Design review of a nanobody against a BrnT family toxin

The starting design was a 122-residue nanobody (VHH) that the model could not seat with confidence on its target, a bacterial BrnT family toxin. All structures and verdicts on binding here came from predictions of the interface, and none was tested by experiment.

Target sequence: MLINYDPNKSNKNITERGLSFDEVAFFEWKTAIIKQDERFHYPEPRFVAVGFLKGRLHVLCFTPIQNGVRVISFRKANKREVKHYEAIQSSN

Starting nanobody: EVKLVESGGGLVQPGGSLRLSCAASGFTFSSFTMAWYRQTPGKQRDLVADISSKGEAKYGDSVKGRFTISRDNTKNTVYLQMNSLKPEDTAVYYCTALGIRRTGPIEPTMSWGQGTQVTVSS

Backbone model:
Amino acid sequence: MLINYDPNKSNKNITERGLSFDEVAFFEWKTAIIKQDERFHYPEPRFVAVGFLKGRLHVLCFTPIQNGVRVISFRKANKREVKHYEAIQSSN
Amino acid sequence: EVKLVESGGGLVQPGGSLRLSCAASGFTFSSFTMAWYRQTPGKQRDLVADISSKGEAKYGDSVKGRFTISRDNTKNTVYLQMNSLKPEDTAVYYCTALGIRRTGPIEPTMSWGQGTQVTVSS
């Protein structure tokens, strides 16, 4: 899987959050909750995935590309997002 | 193995209408976002419209109010109804599928059709 991103955004994310966009390579897609971001008109369709990275829930904003993704933003999930994820996964 | 086949392009006068179709196979159509992009020579492909798996449509500013995207999940087909066509709508129109592939490794995917030419000329 190709991981494409603006290096300046990844470097800022390392500085502010300690989280490189390269870590998206280990994102767990199988159990992620994914939806299209429909809040704005973007030059390309944007998606938001809530899924695990090394045992912690993260929020990944991305656009699919051929054989990969372009990472727009990547951060740990907040308390509300964790609760929402858990509610969806336990609704059975 | 994703296949997208566009049809319905052609030559039309300004103010005219065309309906594009895209027949899809090789993926779970109902779970994917479908989109139309267009490209003029020497320019990048621009998003024209997209329609989510839930049927919610979004449009580029230059086509809003004139174009309508729709989907038929029983026929695995996405449509673009183009009304009030202008010469600046002249382009190759591409069908695009975006979603999560669930066969083999689970991963995001983006797939393109071959394109269909739309020409708006007096």
């Amino acid at each position: 899987m190709l991981i494409n991103y603006d290096p300046n955004k990844s470097n800022k994310n390392i500085t502010e959050r300690g989280l490189s966009f390269d870590e998206v390579a280990f994102f767990e897609w199988k159990t992620a909750i994914i939806k299209q971001d429909e809040r704005f008109h973007y030059p390309e369709p944007r998606f938001v995935a809530v899924g695990f990275l090394k045992g912690r829930l993260h929020v990944l904003c991305f656009t699919p590309i051929q054989n990969g993704v372009r990472v727009i933003s990547f951060r740990k999930a907040n308390k509300r997002e964790v609760k929402h994820y858990e509610a969806i996964q336990s609704s059975n | 193995e994703v296949k997208l086949v566009e049809s319905g392009g052609g030559l039309v006068q300004p103010g005219g209408s065309l309906r594009l179709s895209c027949a899809a196979s090789g993926f779970t159509f109902s779970s994917f976002t479908m989109a139309w992009y267009r490209q003029t020579p020497g320019k990048q492909r621009d998003l024209v419209a997209d329609i989510s798996s839930k049927g919610e449509a979004k449009y580029g500013d230059s086509v809003k109010g004139r174009f309508t995207i729709s989907r038929d999940n029983t026929k695995n087909t996405v449509y673009l109804q183009m009304n009030s066509l202008k010469p600046e709508d002249t382009a190759v129109y591409y069908c695009t599928a975006l979603g999560i592939r669930r066969t083999g490794p689970i991963e995001p995917t983006m797939s393109w059709g071959q394109g269909t030419q739309v020409t708006v000329s007096s």

Residues are numbered sequentially along each chain, not by an antibody scheme. Every change was made in the nanobody, and each round was compared with the parent sequence, meaning the best design up to that point.

Round 1 made S52T in CDR2, and the variant scored below the parent sequence. Threonine kept the hydroxyl and added a methyl group, but neither design had a reliable pose, so no contact could explain the drop.

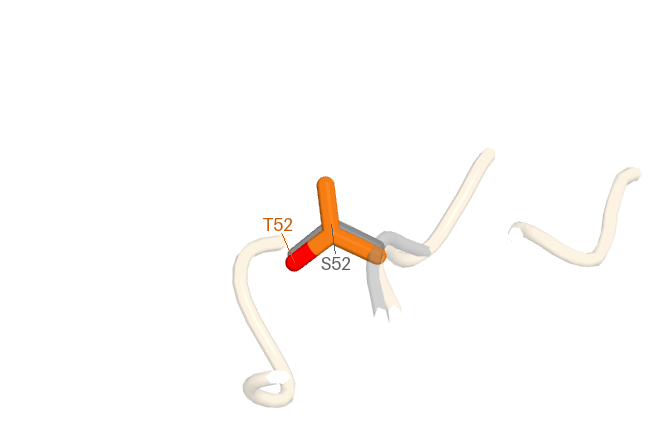
S52T with the old binder laid onto the new pose, the old side chain gray and the new one orange; target residues, blue in close-ups, are too distant to appear here. Dashes in these pictures mark polar contacts in a single prediction; a bond that most other predictions lack is treated as absent in the text.

Round 2 combined T33I in CDR1 with P108V/M110Y in CDR3, a set predicted to be harmful. It removed a hydroxyl, opened a proline ring and replaced a flexible side chain with an aromatic one. The placement stayed uncertain, and no single change could be blamed.

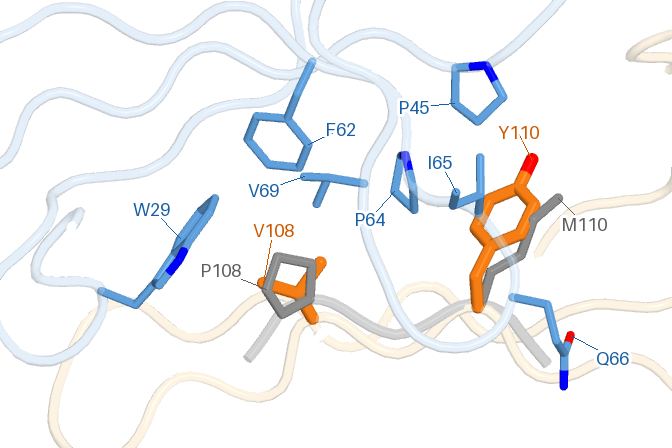
P108V/M110Y among target residues W29, P45, F62, P64, I65, Q66 and V69.

In round 3, S52E/K54I in CDR2 and E107D in CDR3 left the nanobody less likely to bind, by the model. CDR2 became more negative, but without a dependable pose the result could not be tied to that charge.

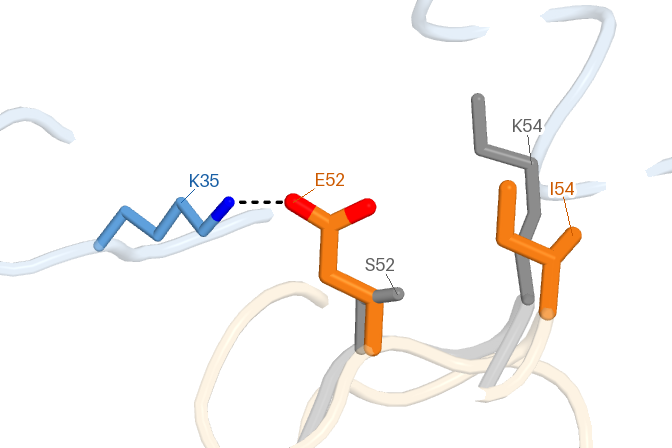
S52E/K54I near target K35, with the old binder laid onto the new pose.

Round 4 tried P108I alone in CDR3, and it scored below the parent sequence, which was still the starting design. Losing proline may have loosened the loop, although neither version docked clearly enough to tell.

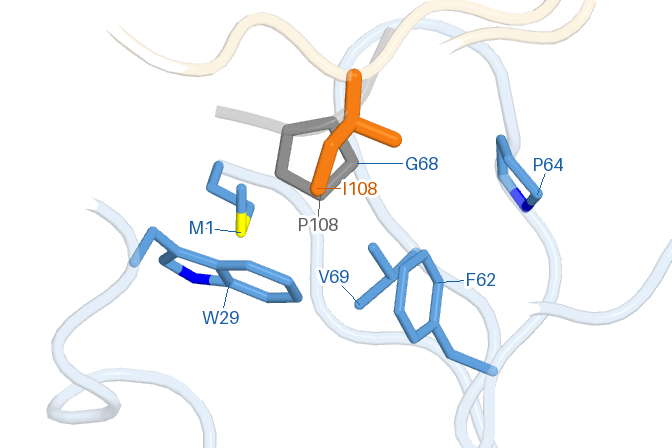
P108I with target residues M1, W29, F62, P64, G68 and V69.

Round 5 brought I106V to CDR3, and the change was predicted to be helpful. The nanobody now took up a confident pose, with V106 resting against target W29 and K30. Valine is branched and hydrophobic like isoleucine but one carbon smaller, so it may have fitted more easily beside the tryptophan ring and the aliphatic stem of the lysine. I106V was carried forward.

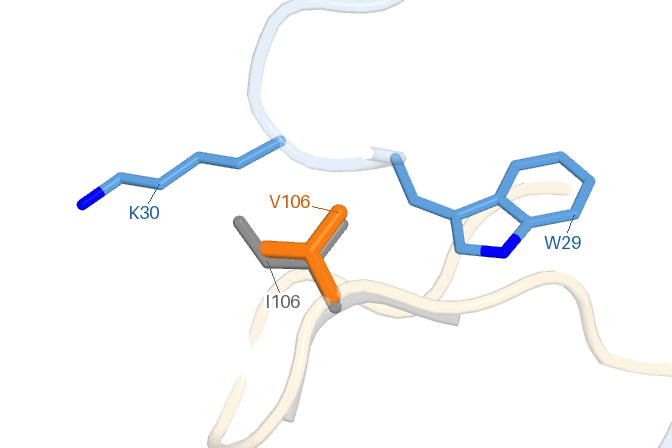
I106V beside target W29 and K30.

Round 6 repeated S52T on the new parent sequence, and the model judged it harmful. Binder S52 had lain in light contact with target Q36 and E38, and with threonine the complex was no longer placed reliably. A branched side chain may have been awkward so close to these polar residues.

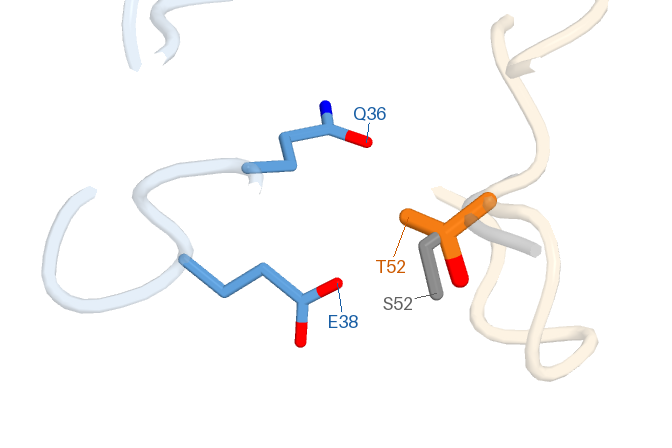
S52T next to target Q36 and E38.

With T109Y in CDR3, round 7 scored far above the parent sequence. Tyrosine only grazed target P64, as threonine had, so the local contacts did not explain the size of the gain. Elsewhere, binder K58 in CDR2 gained packing against target F40, which suggested an indirect effect on how the nanobody sat. T109Y joined the parent sequence.

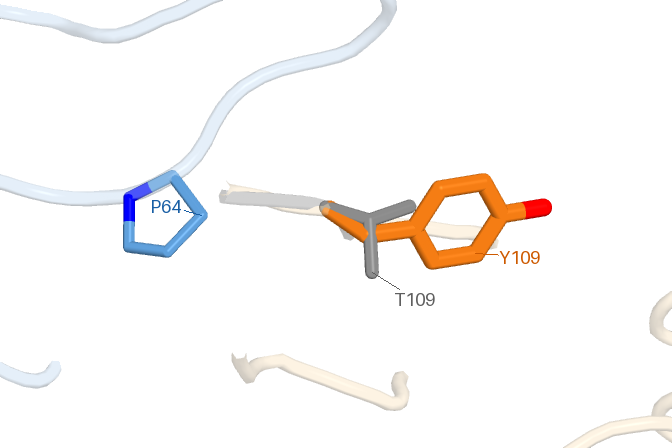
T109Y near target P64.

Round 8 tested Y59L in CDR2, which was predicted to be harmless but no improvement. The backbone of binder Y59 had formed a hydrogen bond to target H41, whereas leucine only brushed that residue. Neither the bond nor the aromatic ring appeared essential. The change was not kept.

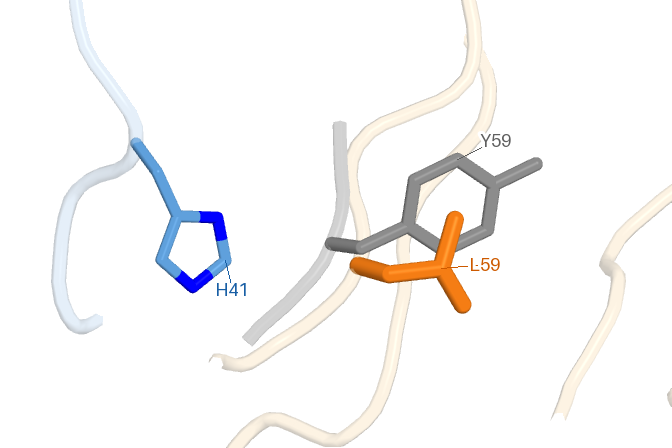
Y59L beside target H41.

Round 9 changed three CDR2 residues, K54S/E56A/Y59A, and the result was more likely to bind, by the model. Binder K54 had made no lasting contact, while S54 formed a hydrogen bond to target E38. Binder E56 had held its negative charge close to that same glutamate, and A56 kept the packing without the like charge. A59 gave up the backbone hydrogen bond to target H41 and touched it only lightly, and binder T33 gained packing on target P45.

A plausible reading was that target E38 preferred a hydrogen bond donor to a neighbouring carboxylate. The changes were not tested separately, however, so the credit belonged to the set, and all three were carried forward.

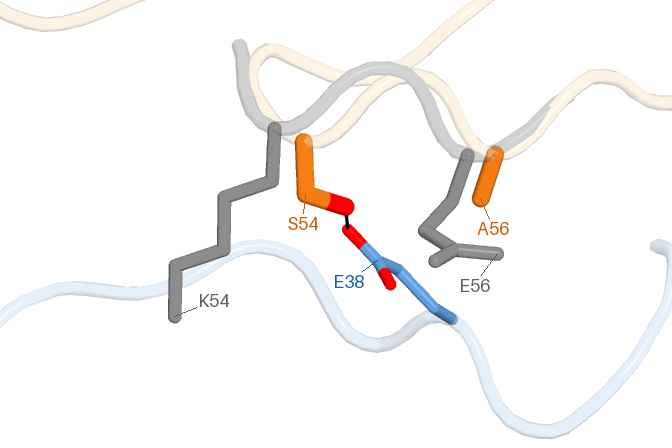
K54S/E56A around target E38.

In round 10, L98G in CDR3 scored far below the parent sequence. Leucine had packed against target P45, F47 and P64, a hydrophobic patch of two prolines and an aromatic ring. With glycine the model found no convincing pose, probably because the patch lost its cover and the loop became more flexible.

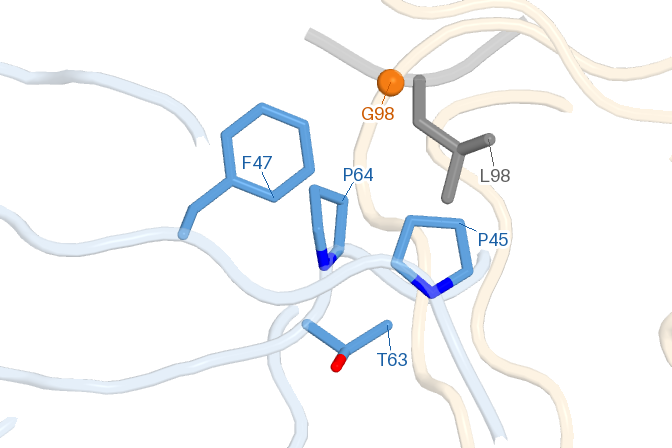
L98G with target P45, F47, T63 and P64, the variant laid onto the earlier design's pose.

Round 11 joined D50S/K58L in CDR2 to Y109R in CDR3, and together they were predicted to be very harmful. Binder D50 had formed a hydrogen bond to target Q36 and packed on P45. Binder K58 had bonded to the backbone of target E38 and lain against E38, F40 and H41, while binder Y109 had just reached target P64. The variant could not be placed with confidence. The loss of two polar anchors was a reasonable explanation, but the helpful tyrosine went with them, and the effects could not be separated.

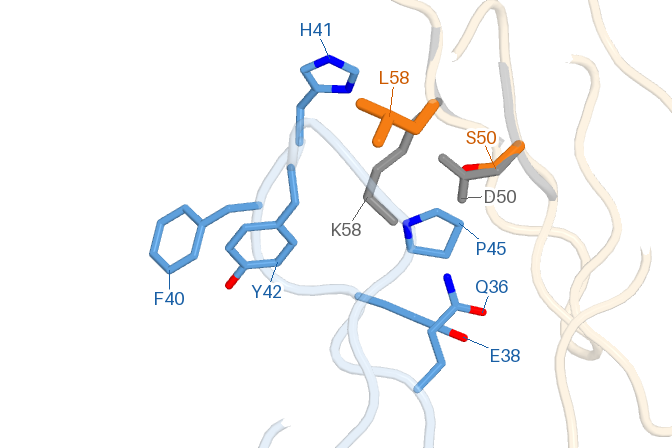
D50S/K58L with target Q36, E38, F40, H41, Y42 and P45, the variant laid onto the earlier design's pose.

Round 12 made A56I in CDR2 and scored about level with the parent sequence. Both side chains packed on target E38, so the position seemed to have room for a larger uncharged residue without profiting from it. Alanine stayed.

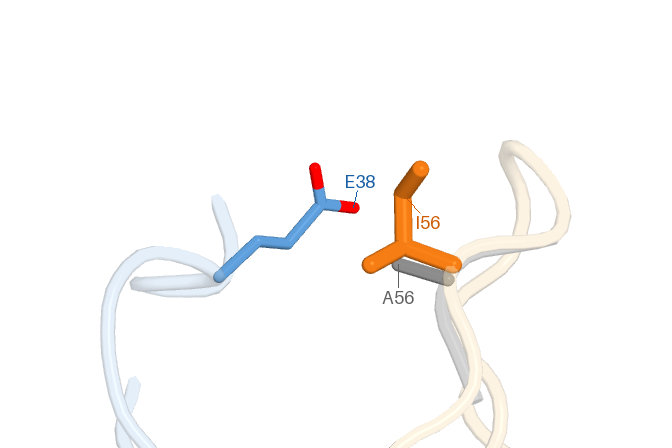
A56I beside target E38.

After G99L in CDR3, the round 13 design was much less likely to bind, by the model. Glycine had sat at the edge of contact with target F47 and P64, and leucine left the docking uncertain. Although those neighbours were hydrophobic, there may have been no space for a side chain, or the loop may have needed a backbone shape that glycine adopts easily.

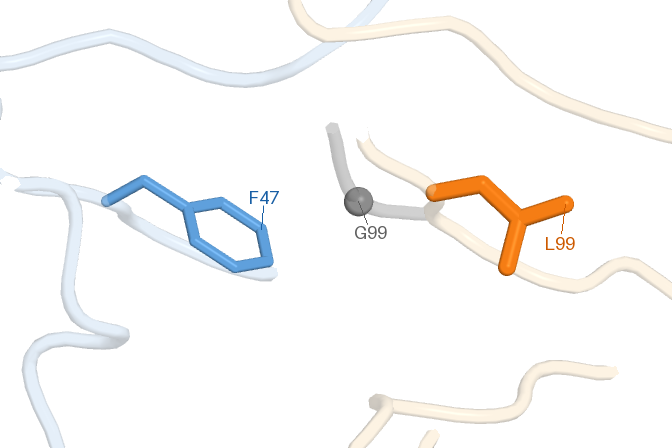
G99L near target F47.

Round 14 introduced P108L in CDR3, which fell far below the parent sequence in score. Proline had nestled among target M1, W29, F62, P64 and V69, and the leucine variant had no trustworthy pose. Hydrophobicity alone therefore seemed insufficient. The compact ring probably matched this pocket while stiffening the loop, a reading consistent with P108I and with the set containing P108V.

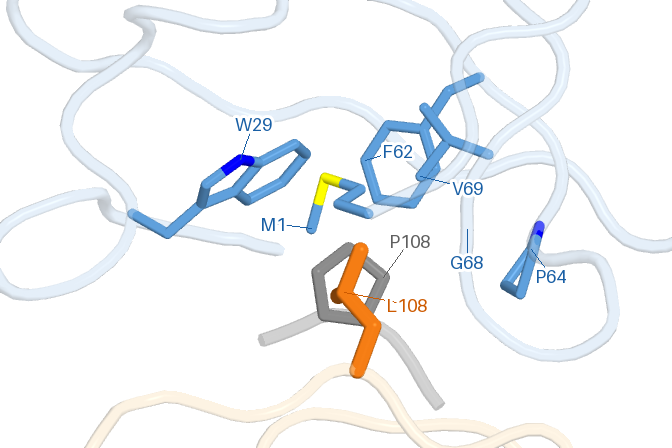
P108L among target M1, W29, F62, P64, G68 and V69.

For round 15 the change was M110R in CDR3, and the model rated it strongly harmful. Methionine had stretched along target P64, I65 and Q66, and with arginine the nanobody lost its defined placement. Arginine is also long and flexible, but its charged tip was probably ill suited to a largely nonpolar contact.

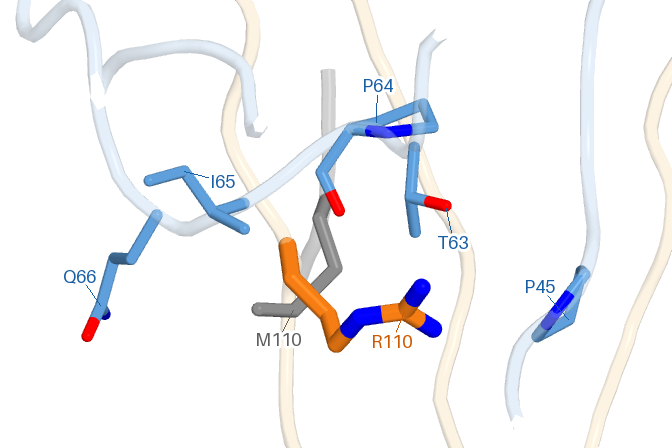
M110R with target P45, T63, P64, I65 and Q66, the variant laid onto the earlier design's pose.

Round 16 tried M34L in CDR1, leaving the nanobody about as likely to bind as before, by the model. Neither residue made a consistent contact with the target, as expected at a position that usually faces the nanobody's own core. The parent sequence kept methionine.

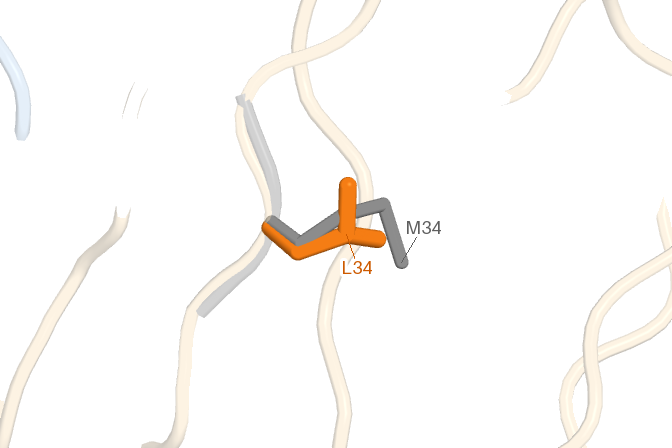
M34L, with no target residue close enough to be drawn.

In round 17, I100V in CDR3 scored below the parent sequence. Both residues packed on I34, in a strand of the target. The contact survived, but valine presumably filled it less completely. The same trimming had helped at binder position 106, so its value depended on the site.

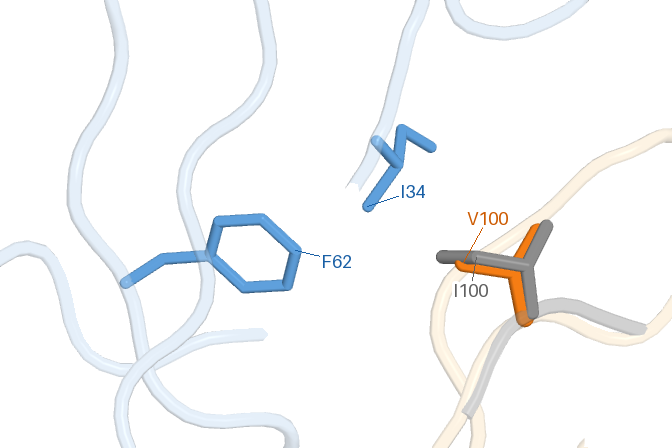
I100V near target I34 and F62.

Round 18 put I100Y at the same position, and this was predicted to be very harmful. Tyrosine still packed on target I34 and added a hydrogen bond to its backbone, and binder V106 also gained contact with I34. Elsewhere, however, binder T33 lost its packing on target Q36, binder D50 lost its hydrogen bond to Q36, and binder S52 lost its packing on target E38. The larger ring seemed to shift the nanobody, gaining local contacts at the expense of CDR1 and CDR2. Isoleucine was retained.

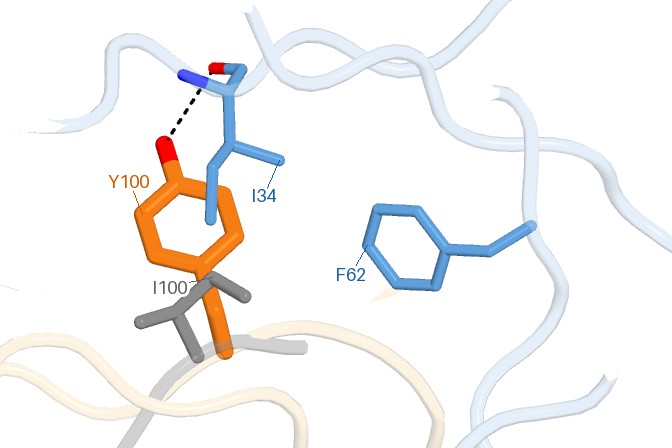
I100Y near target I34 and F62.

The best design of the series was the one from round 9, carrying K54S/E56A/Y59A/I106V/T109Y. It scored far above the starting design and had a confidently predicted interface.

Final nanobody: EVKLVESGGGLVQPGGSLRLSCAASGFTFSSFTMAWYRQTPGKQRDLVADISSSGAAKAGDSVKGRFTISRDNTKNTVYLQMNSLKPEDTAVYYCTALGIRRTGPVEPYMSWGQGTQVTVSS

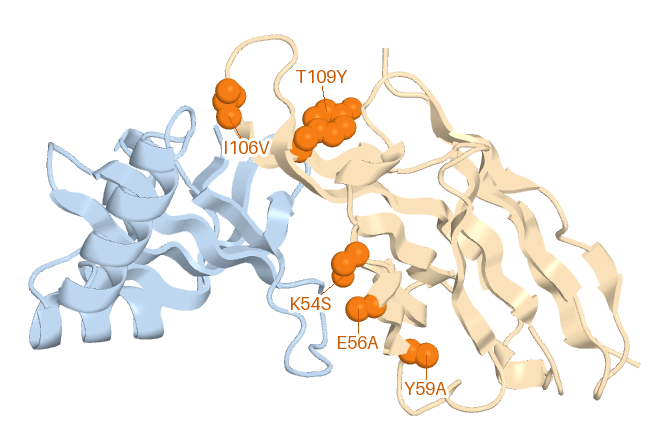
The whole final complex, with the target pale blue, the binder pale orange and the side chains that differ from the start as orange spheres.

The predictions favored a binder that met the target's hydrophobic surface with closely sized CDR3 side chains. Binder L98 covered target P45, F47 and P64, binder P108 occupied the pocket around target W29 and F62, and binder M110 lay along target P64 to Q66. Isoleucine was preferred at position 100, against target I34, and valine at 106, against target W29 and K30. Glycine at 99 and tyrosine at 109 were also favored, despite making little direct contact.

Around target Q36 and E38, the predictions favored hydrogen bonding partners, most of them small. Binder T33 and D50 bonded to Q36, binder S52 and S54 bonded to E38, and binder K58 reached the E38 backbone while packing on target F40 and H41. An uncharged residue suited position 56. The support for several of these came only from the modelled contacts and grouped changes, and framework L47, which packed on target P43 to P45, was never varied. Binder positions 34, 56 and 59 allowed some latitude.

The changes to avoid, by the model, were stripping the side chain from 98, adding bulk at 99, replacing the proline at 108, putting a positive charge at 110, branching at 52, and going smaller or aromatic at 100. An acidic residue at 56, beside target E38, was probably also unfavorable. An extra hydrogen bond at one site was no predicted gain when the contacts with target Q36 and E38 were weakened along with it.